Target, the polymorphic toxin type 44 domain-containing protein from Streptomyces: MDGNVAETWIFEEMKRSAKSDTVGQIRSLLDKPEWYEFGRNYGSDINAALTMWGVKVAPGQDWDHKPLLQERYDLQTLDDYYFKQPGTNREVFYDIYSDVHYGYVGRAAGFDADTLIKGASLGETLLTGDDDQGDQITMRVGMDLYDKYGDNLTEEQLRQGINDAMDRMEQAQRNGENVPQVGNRK

Starting nanobody, numbered sequentially along the chain: QVQLQESGGGLVQAGGSLRLSCTTSGLTSNRYTISWFRQAPGEEREFVGAINLAGGSTDYADSVKGRFTISRDNAKNTFYLQMNSLKTEDTAVYYCAALQYSRGGGFVTSVYWGQGTQVTVSS

Modelled complex:
Amino acid sequence: MDGNVAETWIFEEMKRSAKSDTVGQIRSLLDKPEWYEFGRNYGSDINAALTMWGVKVAPGQDWDHKPLLQERYDLQTLDDYYFKQPGTNREVFYDIYSDVHYGYVGRAAGFDADTLIKGASLGETLLTGDDDQGDQITMRVGMDLYDKYGDNLTEEQLRQGINDAMDRMEQAQRNGENVPQVGNRK
Amino acid sequence: QVQLQESGGGLVQAGGSLRLSCTTSGLTSNRYTISWFRQAPGEEREFVGAINLAGGSTDYADSVKGRFTISRDNAKNTFYLQMNSLKTEDTAVYYCAALQYSRGGGFVTSVYWGQGTQVTVSS
């Protein structure tokens, strides 16, 4: 598949989701000033925040982009699931677009990285043991994009972030790790 | 599997009260939360409140705190949203949802939605 169309689409999704009322409400819940007993009293408000997050990112929900990508691009065979990165011979597994959205929007909502990674690992949509490292690399790239650019992220900066994610996954492959999400065009 | 059906919606005057019901089936553990959401036309679904089946604790959006109360009738697998002091901005389709949580707690692994019931608050 051509990565240009998926990249443009997920960029618009990331911008829309990060500015959503849902993100605004989660940020408000996480930023409560009366939590001076941090950790004890924070649990009630963070439970509401995780509930609001969960109804968006749980399997089949609005911010679970894997089934949306499958339907949008009629992904049928394994080869269909690999997207050609623009301007390169590299291709990447379709879940990178979902992972970058999750990381970017999760940081926009105010969750820390460990919470986002733990949530993704415990959710049924993201992980087998075989590809946890690739998914974590791409989610962290999404988080870094929000931390660097915030609401001002451009599509070119997203493309560079995806290229950086593929570079990191290739380095992990060279180190002998099982990261099947990146390959070369055949 | 898990199924939910809302009822009790209707037309009510501002300042009035209404009680919504959510009848559930297929809840096989206490690791669920029953949550109420609402959606006005052209808007996203907004969190209203939730009750945790383990221990029965509740939580509410700031916009409804003190006016709305969630309760449970275990014998009927029915959950209630009591809405008091209703305002025109409470006009929406109200949904109940069952959220299944991970064994470690805190993270939603499944969401099951009801069909929704309309609440209209007139001035």

All structures and outcomes here were computed, and none was confirmed by experiment.

Trial 1. L99→K + V108→F, compared with the starting template, gave far looser predicted binding. In the binder's CDR3, L99 had rested against target T51 and V55, and V108 against G54. The variant could not be placed reliably. A charge on this largely nonpolar helix face or a bulky ring over G54 could have been responsible.

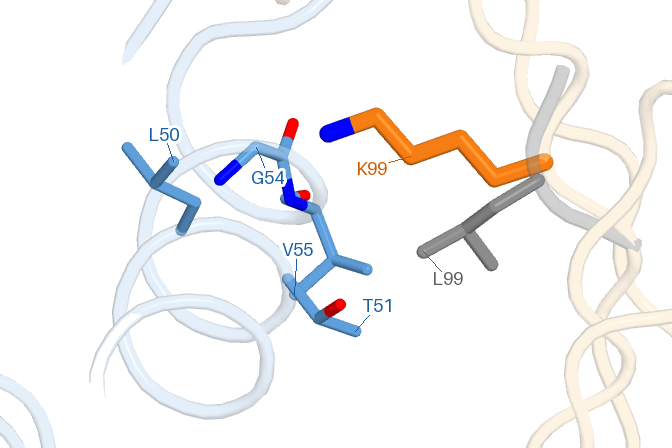
L99→K laid onto the template's pose near target T51, G54 and V55, with the old side chain gray, the new one orange and target residues blue. Only one of the repeated predictions is pictured each time, with dashes for its possible hydrogen bonds; the text counts only contacts that most of the models share.

Trial 2. F107→L came out much worse than the template in the prediction. The CDR3 ring had lain against target T115, K118, G119 and L122, and with leucine the binding position became uncertain. Keeping the side chain hydrophobic was evidently not enough.

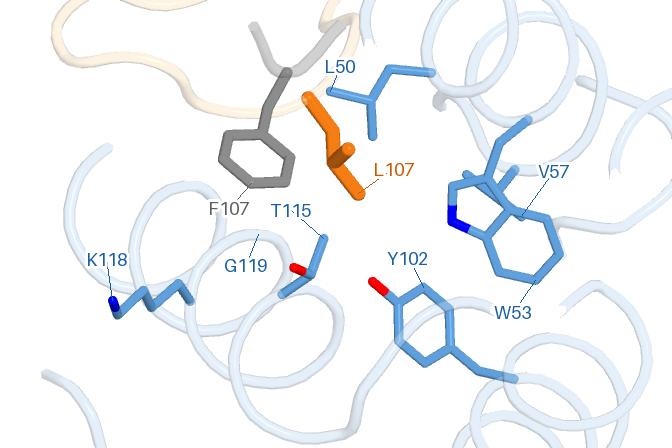
F107→L near target L50, T115, K118 and G119.

Trial 3. S102→G + F107→Y was predicted to underperform the template. Binder S102, also in CDR3, had only grazed target L122, while tyrosine added a hydroxyl to the ring beside T115 and K118. No dependable pose emerged, and the two effects could not be separated.

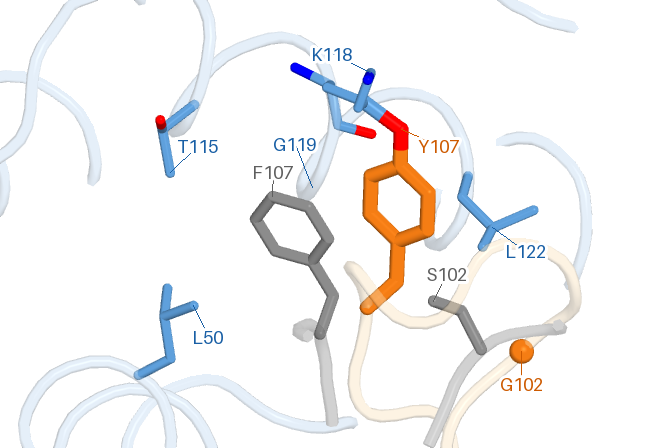
S102→G + F107→Y near target T115, K118, G119 and L122.

Trial 4. With L99→Y in place, the binder was expected to bind far worse. Leucine's fit against target T51 and V55 gave way to an unresolved pose. This single replacement suggested that the spot suited a compact aliphatic side chain better than a large polar ring.

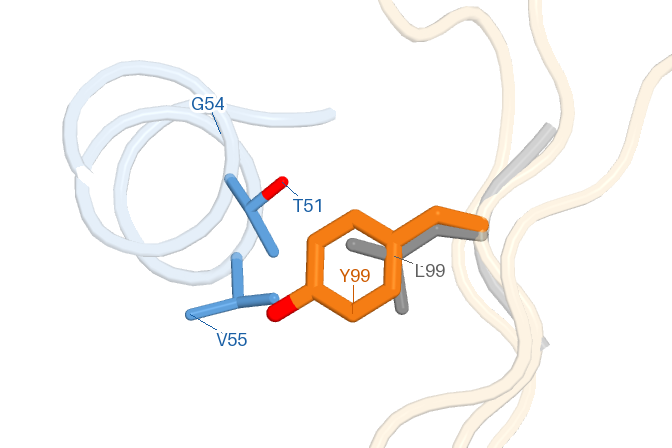
L99→Y laid onto the template's pose near target T51, G54 and V55.

Trial 5. F107→E was probably tighter than the template, as modelled, and was carried forward. Glutamate left the ring's contacts for target A120 and S121, hydrogen-bonding to S121 despite the like charge of nearby E124. That polar contact may have helped, but the wider interface shifted too. Binder D59 gained a hydrogen bond to target S44, and binder V108 reached A58. Binder E44 lost its salt bridge to target K56 and neared D21, while binder Y101 lost its hydrogen bond to T51.

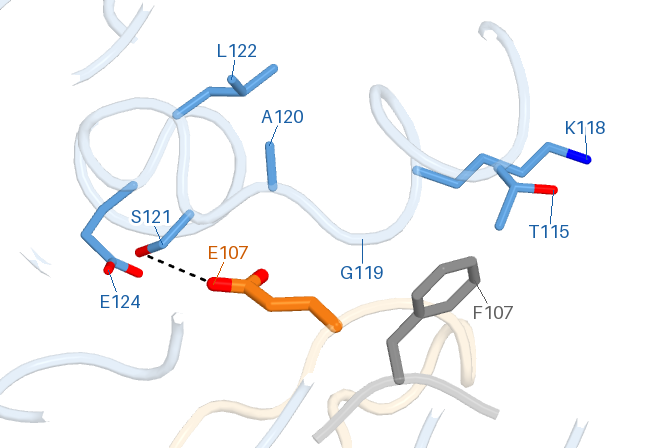
F107→E near target K118, A120, S121 and E124.

Trial 6. Y101→F + E107→S produced far looser computed binding than the template. In CDR3, Y101 had only brushed target L50 and T51, whereas E107 had bonded to S121. The variant had no trustworthy placement. Serine may have been too short to stand in for glutamate, though it was not tested alone.

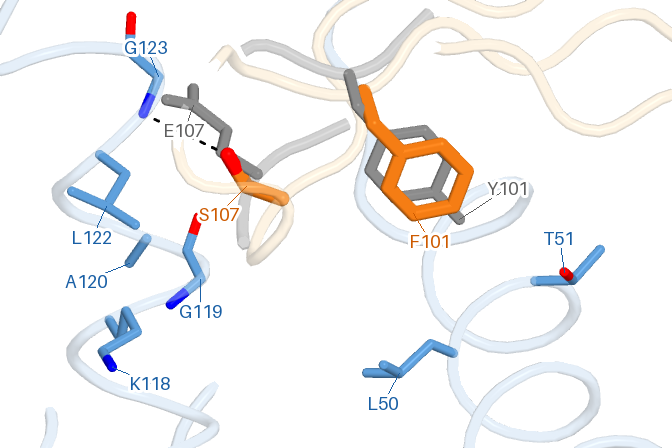
Y101→F + E107→S near target L50, T51, A120 and L122.

Trial 7. D59→W + L99→Y scored far worse than the template in the prediction, without a settled pose. In the binder's CDR2, D59 had touched target A48 and hydrogen-bonded to S44, a role tryptophan would hardly copy. L99 had covered target T51, G54 and V55. Since L99→Y had already been costly alone, little could be concluded about position 59.

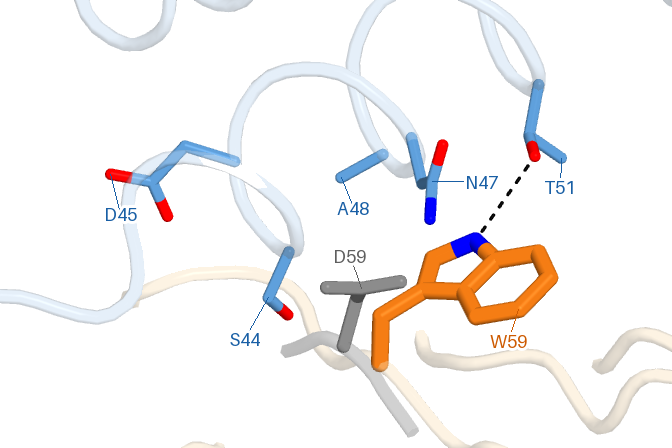
D59→W near target S44, D45, N47 and A48.

Trial 8. T33→K + Y101→F was predicted to fall well short of the template. Binder T33, in CDR1, had lightly touched target T51, as had binder Y101. The new complex was poorly defined. A long, charged lysine may have crowded that helix face, but such faint contacts offered little evidence.

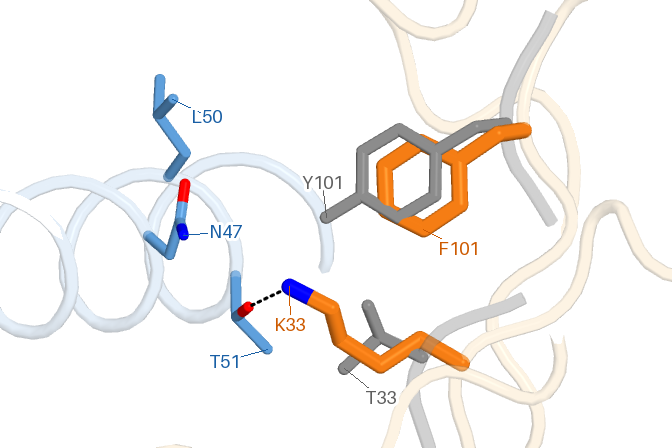
T33→K + Y101→F near target N47, L50 and T51.

Trial 9. With D59→Y + L99→Y, the binder was expected to bind much worse. Rings replaced both the aspartate bonded to target S44 and the leucine over T51, G54 and V55, and the docking became unreliable. Again, tyrosine at 99 could have accounted for the loss by itself.

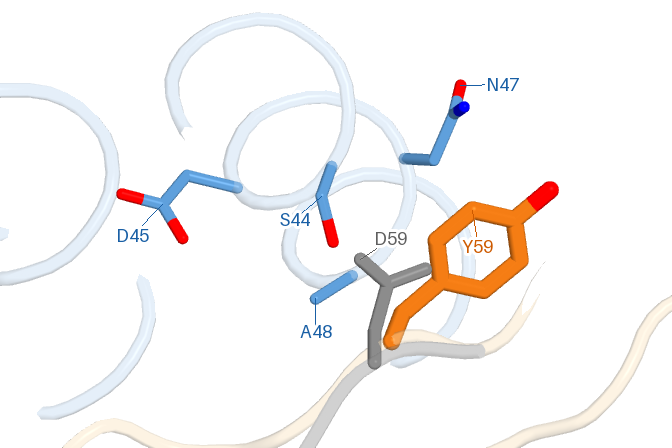
D59→Y near target S44, D45, N47 and A48.

Trial 10. N52→R was probably looser than the template, by prediction. This CDR2 asparagine had made no consistent contact with the target, and the arginine variant found no clear pose. The contacts did not explain the loss.

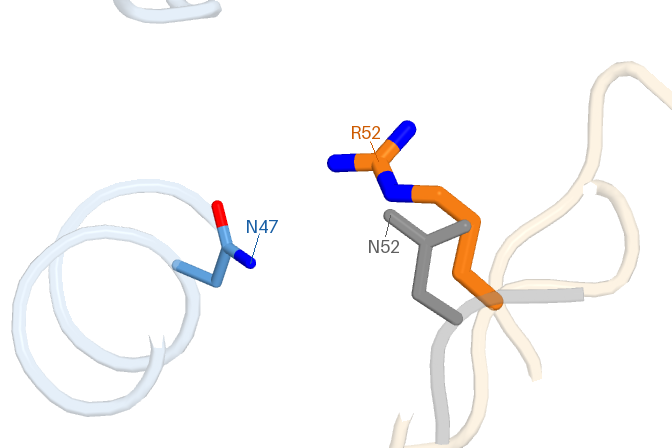
N52→R near target N47.

Trial 11. D59→E + L99→D gave much looser predicted binding than the template, and the placement was uncertain. Glutamate lengthened the binder side chain that had bonded to target S44. Aspartate put a charge where leucine had covered target T51, G54 and V55. Burying that charge was a plausible cost, though neither replacement was isolated.

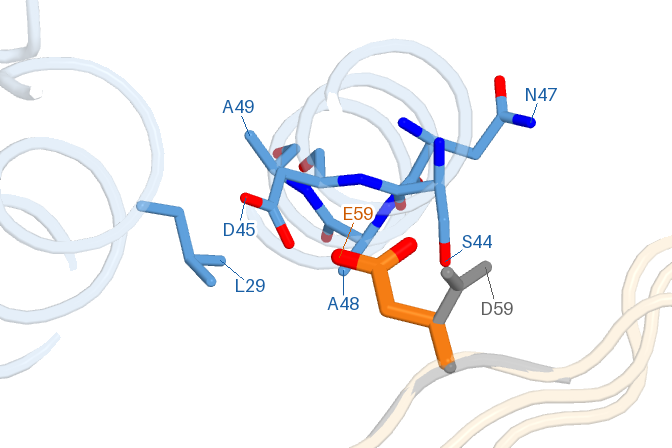
D59→E laid onto the template's pose near target S44, D45, N47 and A48.

Trial 12. S102→G + G104→N came out better in the prediction and became the template. Neither CDR3 position contacted the target consistently, before or after, although framework F37 of the binder newly reached target T51. Moving a glycine along the loop may have changed its preferred shape, but direct contacts did not account for the gain.

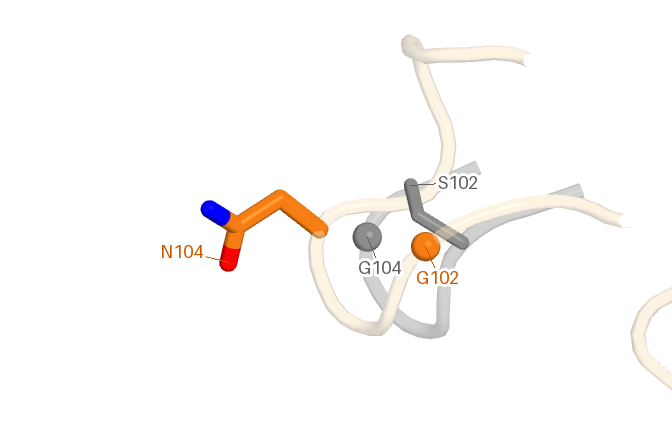
S102→G + G104→N, with no target residue close enough to be drawn.

Trial 13. G106→D + T109→W was predicted to underperform the template by a wide margin. In CDR3, G106 had skimmed target K118 and G119, and T109 had skimmed P59. The variant's position was unresolved, so no salt bridge to K118 could be inferred. Either the new charge or tryptophan's bulk might have disturbed the loop.

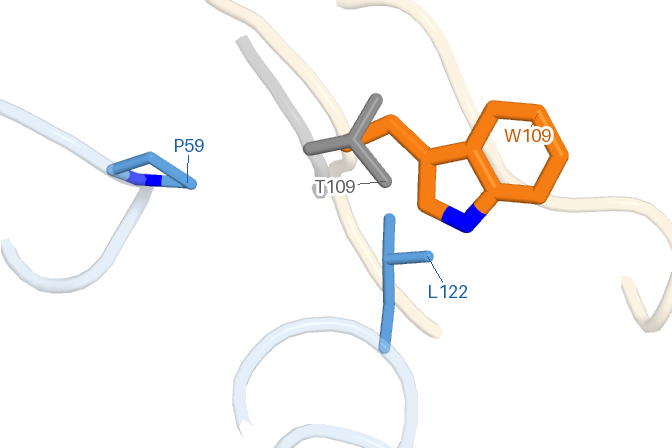
T109→W near target P59 and L122.

Trial 14. With S35→G + L99→F, the binder was expected to bind far worse, and no credible pose remained. Binder S35, in CDR1, had made only marginal contact with target T51. Phenylalanine kept position 99 nonpolar over target T51, G54 and V55, hinting that shape mattered there as well, although the glycine could also have contributed.

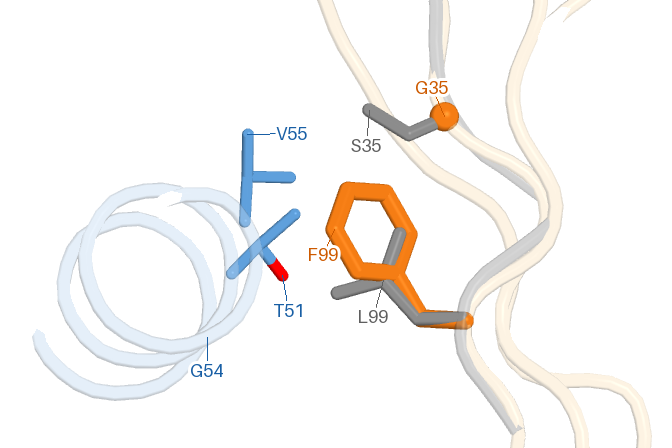
S35→G + L99→F laid onto the template's pose near target T51, G54 and V55.

Trial 15. G106→F was probably tighter than the template, as modelled, and was kept. Where glycine had scarcely reached the target, the ring lay against L50, T115 and K118, partly the surface once covered by binder F107. It likely buried nonpolar area spanning two helices. Binder N104 also gained a hydrogen bond to the backbone of target K118. Binder K65 lost a salt bridge to target D45, and binder L99 lost touch with G54.

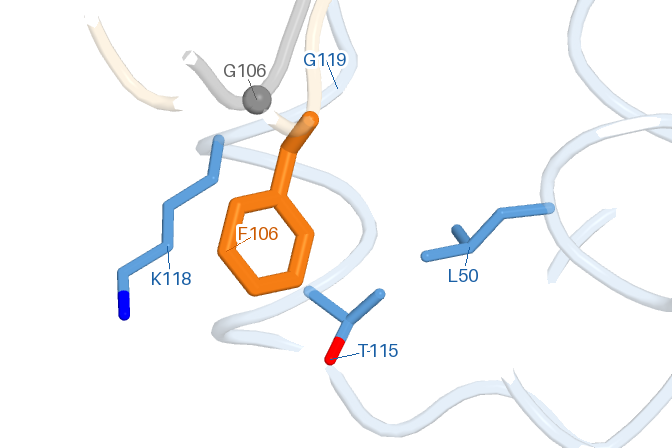
G106→F near target L50, T115, K118 and G119.

Trial 16. N52→R + Y101→F produced tighter predicted binding than the template and was adopted. Position 52 had lacked a stable contact, but arginine now lay against target N47 and hydrogen-bonded to it. Without its hydroxyl, the ring at 101 went from brushing target L50 and T51 to resting on L50, a suitably nonpolar partner. Framework W113 lost its hydrogen bond to target Q61. Both replacements had appeared in losing variants, N52→R on its own, so their value seemed to depend on each other or on the remodelled CDR3.

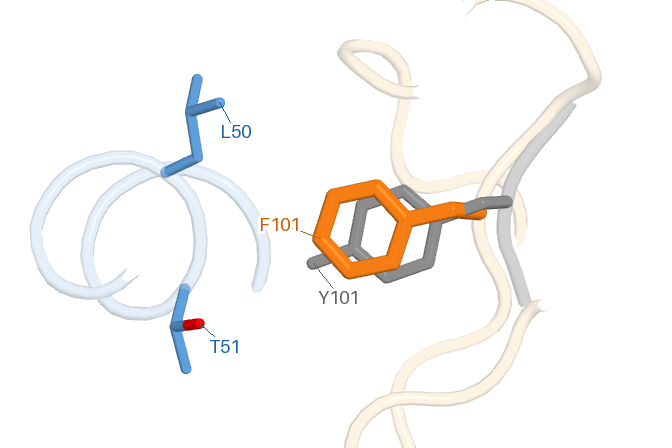
Y101→F near target L50 and T51.

This last template was the best overall, carrying N52→R + Y101→F + S102→G + G104→N + G106→F + F107→E. It was predicted to bind far better than the starting design, with a confidently modelled interface.

Final sequence: QVQLQESGGGLVQAGGSLRLSCTTSGLTSNRYTISWFRQAPGEEREFVGAIRLAGGSTDYADSVKGRFTISRDNAKNTFYLQMNSLKTEDTAVYYCAALQFGRNGFEVTSVYWGQGTQVTVSS

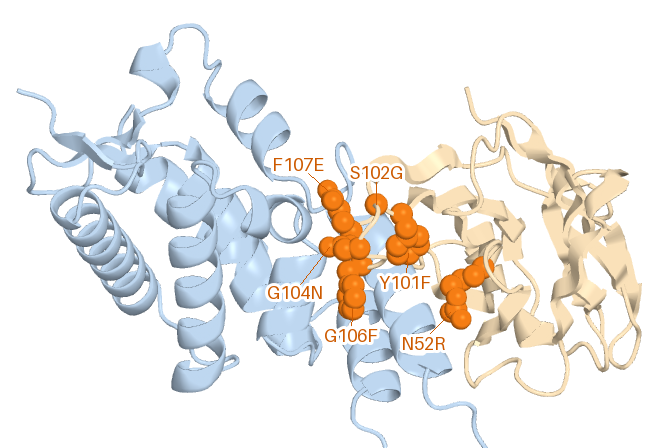
The final complex, with the target pale blue, the binder pale orange and side chains that differ from the start as orange spheres.

The predictions favored nonpolar cover along the target helix from A48 to V55. Binder L99 lay on T51 and V55, supported by framework F37, F47 and W113 and by CDR3 V108 and V111. They also favored phenylalanines at binder 101 and 106 against target L50, the latter reaching T115 and K118.

Around that core, they favored polar side chains. Binder D59 bonded to target S44, N104 to the K118 backbone, and R52 to N47, the last only alongside F101 in the remodelled loop. At binder 107, glutamate did better than the original phenylalanine and ended against target G119, A120 and S121, though its hydrogen bond did not persist.

The clearest replacements to avoid were tyrosine at 99 and leucine at 107, each very costly alone in the predictions. Every other variant with a charge or ring at 99 also lost heavily. Replacements at 33, 35, 59, 108 and 109 appeared only in losing pairs, so they were grounds for caution, with their individual effects unknown.